User: What surface does the binder cover on this target, a CarD family transcriptional regulator from Anaerovibrio?
Target: MLQIGDKVVYPMHGAGEIAGIEEYDVMGQGKMKSYYVMRLPIGDVKIMLPTDNIEGIGLRQISPPEKLKEIEEVLQGPPVKTAGSWNKRFHANLARLKTGDILEVAAVARNLALQGREKKISSGEQRLLDTAKQILLSEMVYVLDGTIESAEKWLEKMLER
Starting binder, a 63-residue minibinder: RRRRRYYRFRFAQGAAGMSLLDLLRIIKARVRAGIDPDDFPDDPVIEIWLSDDALAALLRSPQ

Advisor: It covers an exposed strand edge and the neighboring loops and helix. The binder's second strand pairs with the target's Asp44 to Met48, while its first helix lies by the target's Met12, His13 and Gln134. All structures and outcomes here are computed, and none is measured.

User: The first step is W49M with S51K. What happens?

Advisor: Binder Trp49 rests against target Tyr24 and Met48 and pairs its backbone with Lys46, while binder Ser51 hydrogen-bonds to target Asp44. The pair underperforms the start in silico. No reliable pose emerges, so either change could be responsible.

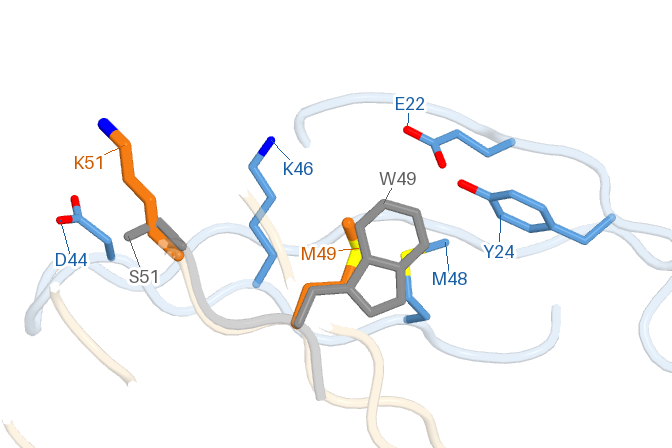
W49M and S51K near target Tyr24, Asp44, Lys46 and Met48, with old side chains gray, new ones orange and target residues blue. In every panel, a dashed line is a polar contact in that particular model; a bond that most other predictions lack is treated as absent in the text.

User: What about R4F with L21F?

Advisor: Binder Arg4 has no steady contact, and Leu21 leans on target Asp130 and Gln134. Computed binding goes down sharply. The binder's placement becomes uncertain; a ring at 21 may crowd the target helix, though its effect isn't isolated.

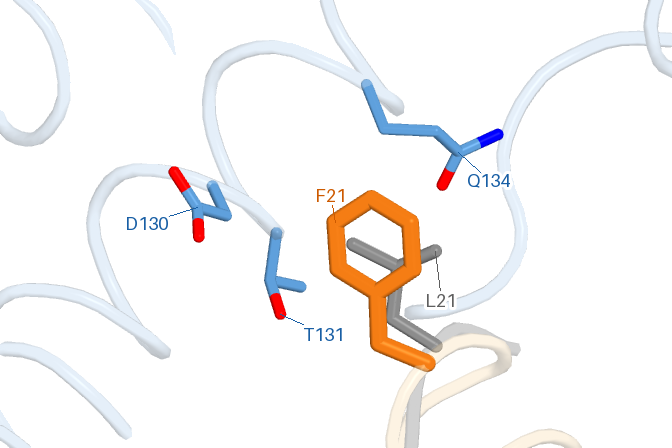
L21F beside target Asp130, Thr131 and Gln134.

User: And R10L with D42F?

Advisor: Binder Arg10 touches target Val26 and hydrogen-bonds to its backbone, and binder Asp42 meets target Met27. The predicted effect is neutral, so the start remains the running best. Leu10 still touches Val26, Phe42 only grazes Met27, and binder Ile46 loses contacts. Binder Arg8 takes over the bond to Val26, which may compensate.

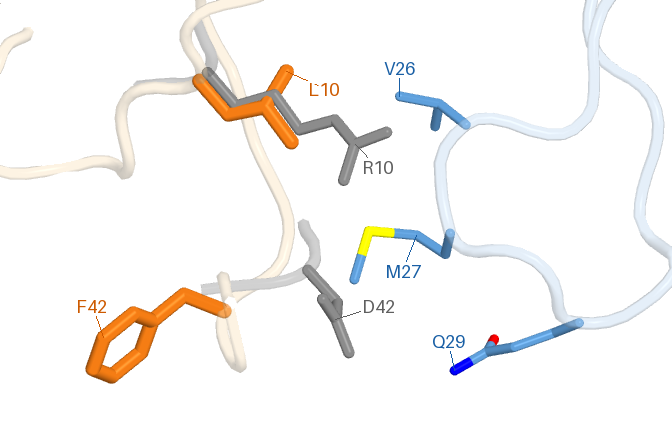
R10L and D42F near target Val26 and Met27.

User: How do Y6A and L20I fare?

Advisor: Binder Tyr6 lies against target Lys46; binder Leu20 touches target His13 and shares a backbone hydrogen bond with Met12. The calculation disfavors the pair. It yields no dependable pose, but losing the ring or putting a beta-branched residue in the helix could each cost something.

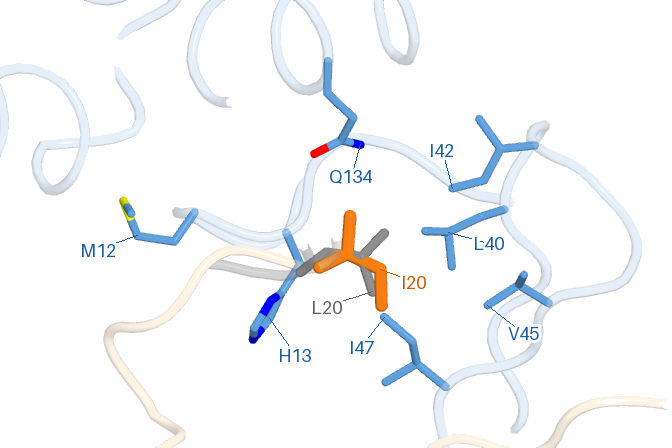
L20I among target Met12, His13, Leu40 and Gln134.

User: What do W49F and A54R do?

Advisor: Binder Trp49 contacts target Tyr24, Lys46 and Met48, and binder Ala54 sits against target Asp44. The predicted effect is strongly negative. With no trustworthy pose, the cause is unclear, but a positive charge offered near Asp44 evidently isn't enough.

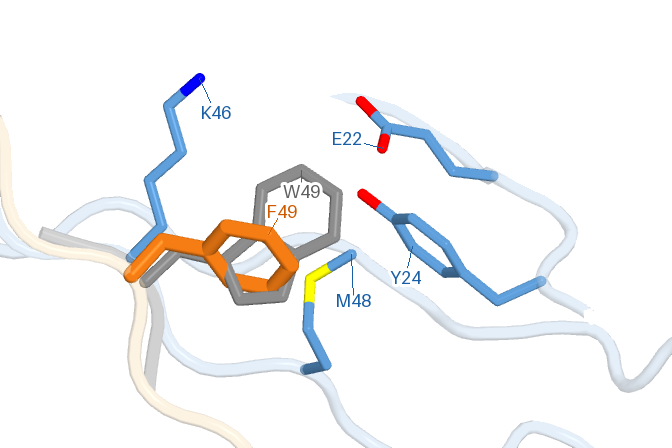
W49F near target Tyr24, Lys46 and Met48.

User: What about G17Y with I48W?

Advisor: Binder Gly17 brushes target Met12 and Lys98, and binder Ile48 skims the target strand from Val45 to Ile47. This step is predicted to weaken binding greatly. The complex has no settled arrangement, perhaps because one or both rings lack room.

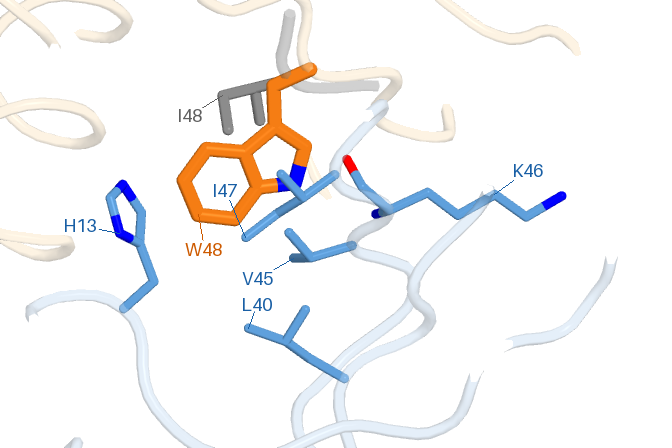
I48W, with the variant laid onto the earlier design's pose, near target Val45, Lys46 and Ile47.

User: And I46V with E47Y?

Advisor: Binder Ile46 contacts target Tyr10, His13 and Ile47, while binder Glu47 touches and backbone-pairs with target Met48. Computed binding goes down. Tyr47 additionally reaches target Val26 and Tyr35, but Val46 keeps only a faint touch on His13, and binder Asp42 leaves target Met27. Those losses may outweigh the gain.

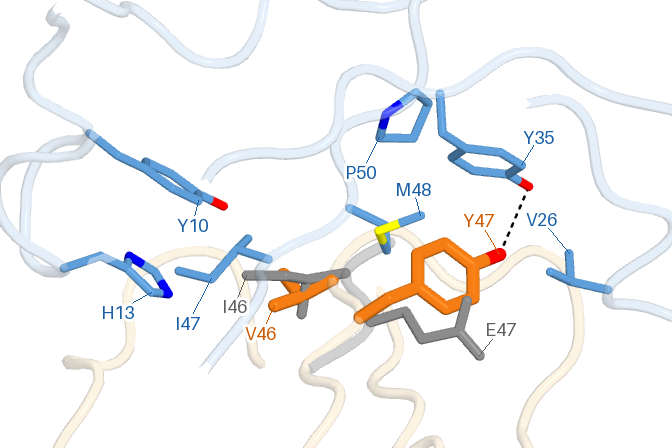
E47Y and I46V near target Tyr10, His13, Val26, Tyr35 and Met48.

User: How about E47I with I48V?

Advisor: Binder Glu47 lies on target Met48, and binder Ile48 meets the target strand only lightly. The pair outperforms the start in silico and becomes the running best. The binder's new Ile47 keeps the backbone bond and contacts target Tyr35 and Met48, while Val48 stays peripheral. Binder Asp43 also gains a salt bridge to target Lys33. Replacing a charge on a nonpolar patch plausibly helps, though neither change is tested alone.

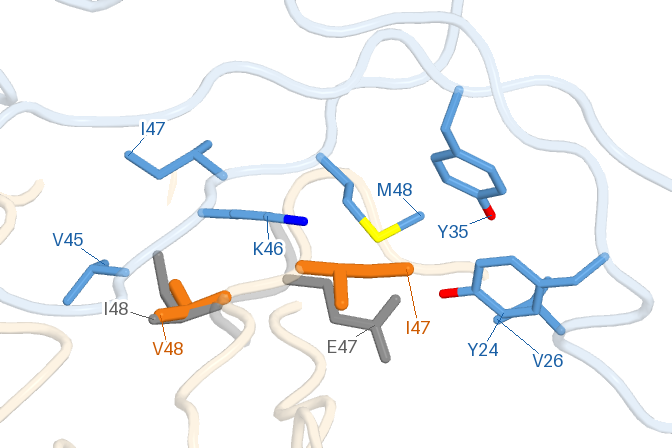
E47I and I48V near target Tyr35, Val45, Lys46 and Met48.

User: From there, what do A16E, D42I and D43Q do?

Advisor: Binder Ala16 grazes target Tyr10 and His13, binder Asp42 grazes target Met27, and binder Asp43 holds that salt bridge. The predicted effect is negative, so the running best stands. Glu16 makes a backbone hydrogen bond to Tyr10, and Ile42 remains marginal. Gln43 touches Met27 and Lys33 without pairing charges, one possible cost.

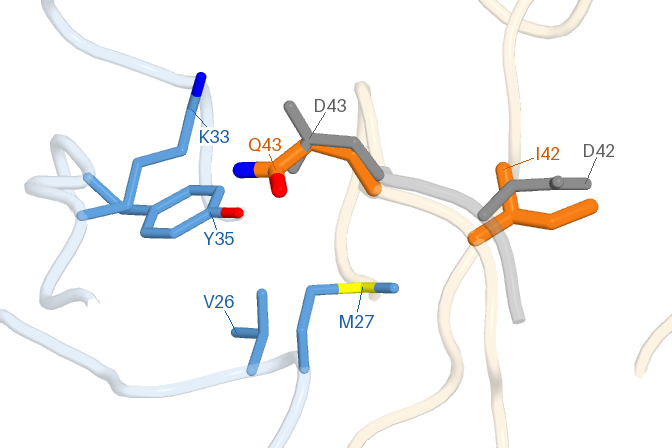
D43Q and D42I near target Met27 and Lys33.

User: What about V45Q with W49E?

Advisor: Binder Val45 brushes target Leu49 and Pro50, and binder Trp49 now rests on target Lys46 and Met48. The calculation favors this pair, and both changes carry forward. Gln45 hydrogen-bonds to target Asn53, Glu49 keeps its backbone bond while forming a salt bridge with Lys46, and binder Arg8 pairs with target Glu22. Better polar matching is a likely reason, with the credit undivided.

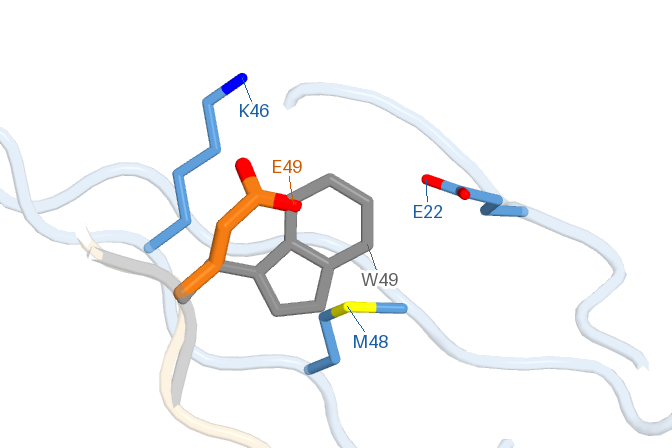
W49E near target Glu22, Lys46 and Met48.

User: And D42G, P44G and A54T?

Advisor: Binder Asp42 skims target Val26 and Met27, binder Pro44 leans on Val26, and binder Ala54 touches target Asp44. Computed binding goes up, making this the running best. Gly44 makes a backbone hydrogen bond to target Tyr35, while Gly42 and Thr54 make only light contact. Binder Ile47 reaches Val26 and binder Arg10 reaches Met27, although the salt bridge to target Lys33 disappears. A more flexible loop may let the binder settle closer.

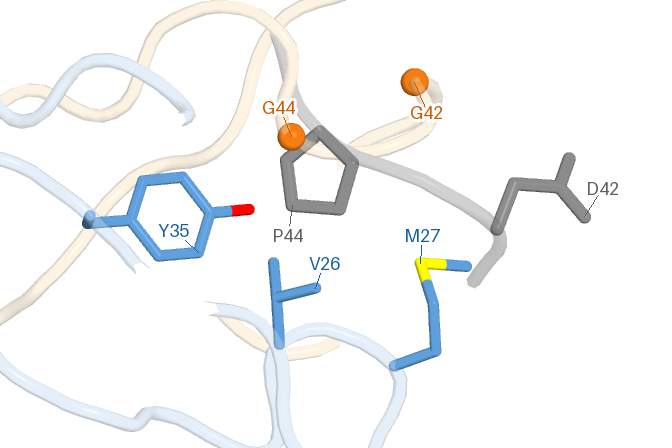
P44G and D42G near target Val26, Met27 and Tyr35.

User: How do I46F and I47Q fare?

Advisor: Binder Ile46 now lightly touches target Tyr10, His13, Ile47 and Met48, and binder Ile47 nestles among target Tyr24, Val26, Tyr35 and Met48. The pair underperforms badly in silico. Phe46 makes firmer contacts, but Gln47 loses Tyr35, and binder Gln45 trades target Asn53 for Lys33. A polar amide probably suits this nonpolar patch poorly, though the ring may contribute.

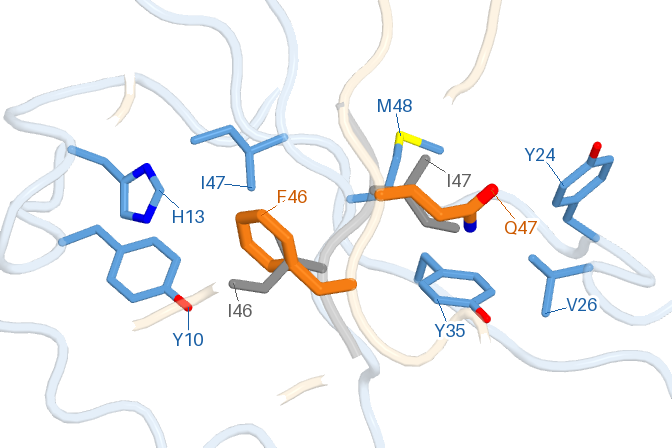
I47Q and I46F near target Tyr10, His13, Tyr24, Val26, Tyr35 and Met48.

User: What about L20V with I46W?

Advisor: Binder Leu20 touches target His13 and bonds to Met12's backbone, and binder Ile46 sits loosely by His13. These changes are predicted to weaken binding. Val20 loses both interactions and meets target Leu40 and Gln134 instead, while Trp46 contacts target Tyr10 and Leu49. The helix may be shifted off its usual seat.

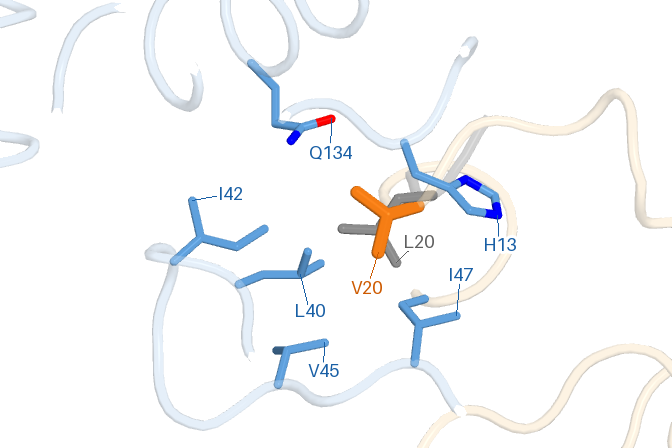
L20V among target His13, Leu40 and Gln134.

User: And R10L with I47N?

Advisor: Binder Arg10 bonds to target Val26 and touches Met27, and binder Ile47 fills the patch around target Tyr35. The calculation strongly disfavors this step. Leu10 retains only contact with Val26, Asn47 loses target Tyr24 and Val26, and hydrogen bonds to target Thr131 and Asn53 vanish. R10L was tolerated earlier in another setting, so the polar Asn47 is the likelier cause.

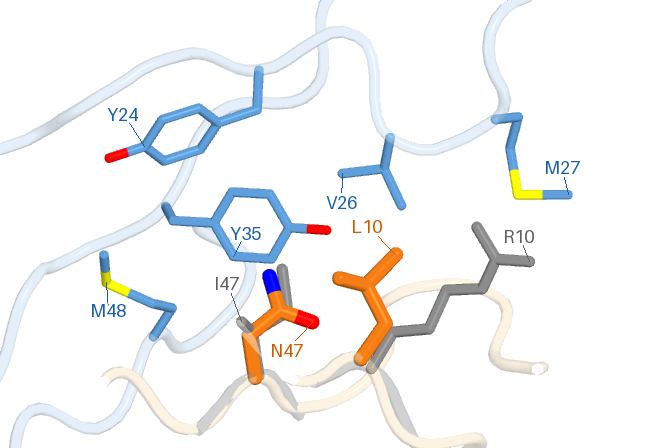
I47N and R10L near target Tyr24, Val26, Met27, Tyr35 and Met48.

User: What do G17E and M18Q do?

Advisor: Binder Gly17 grazes target Met12 and Lys98, and binder Met18 makes a backbone hydrogen bond to target His13. Computed binding holds about level, and neither change is kept. Glu17 forms no salt bridge with Lys98, and binder Ser19 loses its bond to target Thr131. Gln18 preserves the His13 bond, which probably needs no particular side chain.

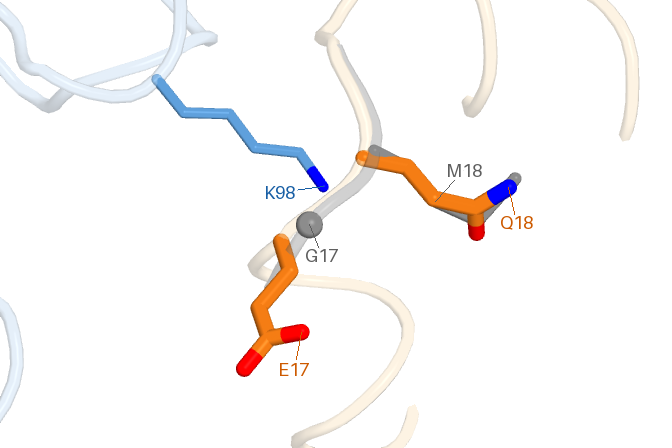
M18Q and G17E with target Lys98.

User: How about L23F with G42P?

Advisor: Binder Leu23 just brushes target His13, as binder Gly42 does target Met27. The predicted effect is heavily negative. Both new residues press closer to those partners, yet binder Arg8 and Arg10 lose packing against target Met48, Val26 and Met27. A stiffer loop or bulkier helix may displace the binder's first strand.

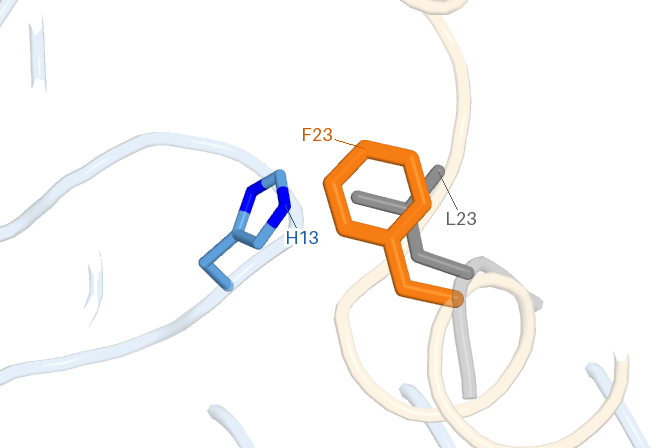
L23F beside target His13.

User: And I46L with E49A?

Advisor: Binder Ile46 makes light contacts around target Tyr10 and His13, and binder Glu49 has both a salt bridge and a backbone bond to target Lys46. The step performs about the same in silico and isn't kept. Leu46 touches just as lightly, Ala49 retains the backbone bond, and binder Tyr6 gains contact with target Asp44 and Lys46. The salt bridge therefore seems dispensable, or is compensated.

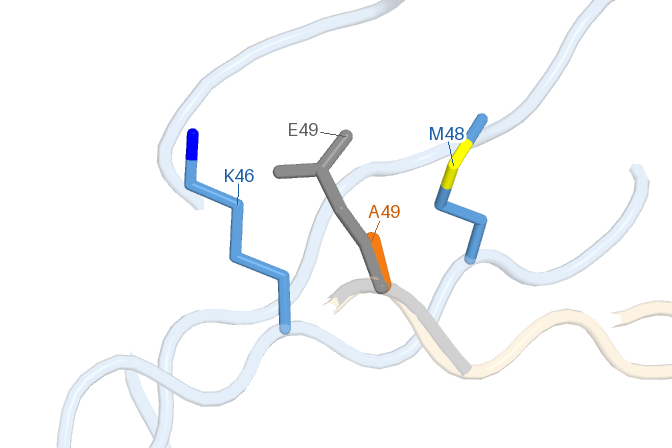
E49A near target Lys46 and Met48.

User: Which design is best overall?

Advisor: The one carrying D42G, P44G, V45Q, E47I, I48V, W49E and A54T. It far outperforms the start in silico, and its predicted interface is confident.
Final binder: RRRRRYYRFRFAQGAAGMSLLDLLRIIKARVRAGIDPDDFPGDGQIIVELSDDTLAALLRSPQ

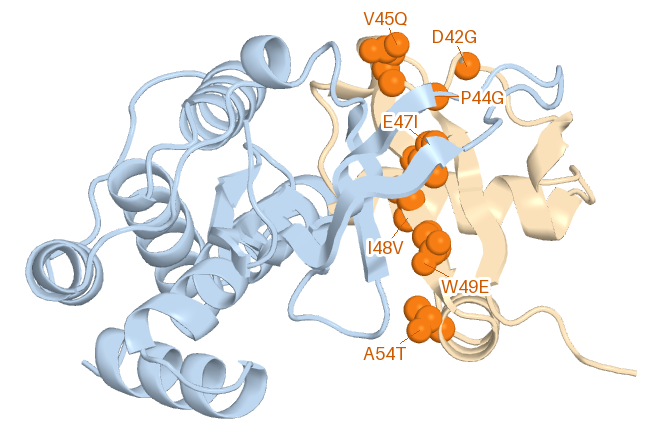
The whole final complex, with the target pale blue, the binder pale orange and side chains that differ from the start as orange spheres.

User: So what does this target want from a binder?

Advisor: The predictions favor a strand whose positions 47 and 49 pair their backbones with target Met48 and Lys46. Position 47 does best with a compact nonpolar side chain, isoleucine, among target Tyr24, Val26, Tyr35 and Met48. Glutamate suits 49, though alanine appears tolerated. Glutamine at 45 reaches target Asn53, and glycines at 42 and 44 accompany a backbone bond to target Tyr35.

Around that strand, the favored design keeps Ser51 against target Asp44 and arginines at 8 and 10 for target Glu22 and Val26. Its Ser19, Leu20 and Leu21 hold the first helix against target Met12, His13, Thr131 and Gln134.

Changes always come in groups, so the cautions are inferences. The calculations disfavor variants with polar amides at 47, beta-branched residues at 20, proline at 42, or aromatic rings at 17, 21, 23, 46 or 48.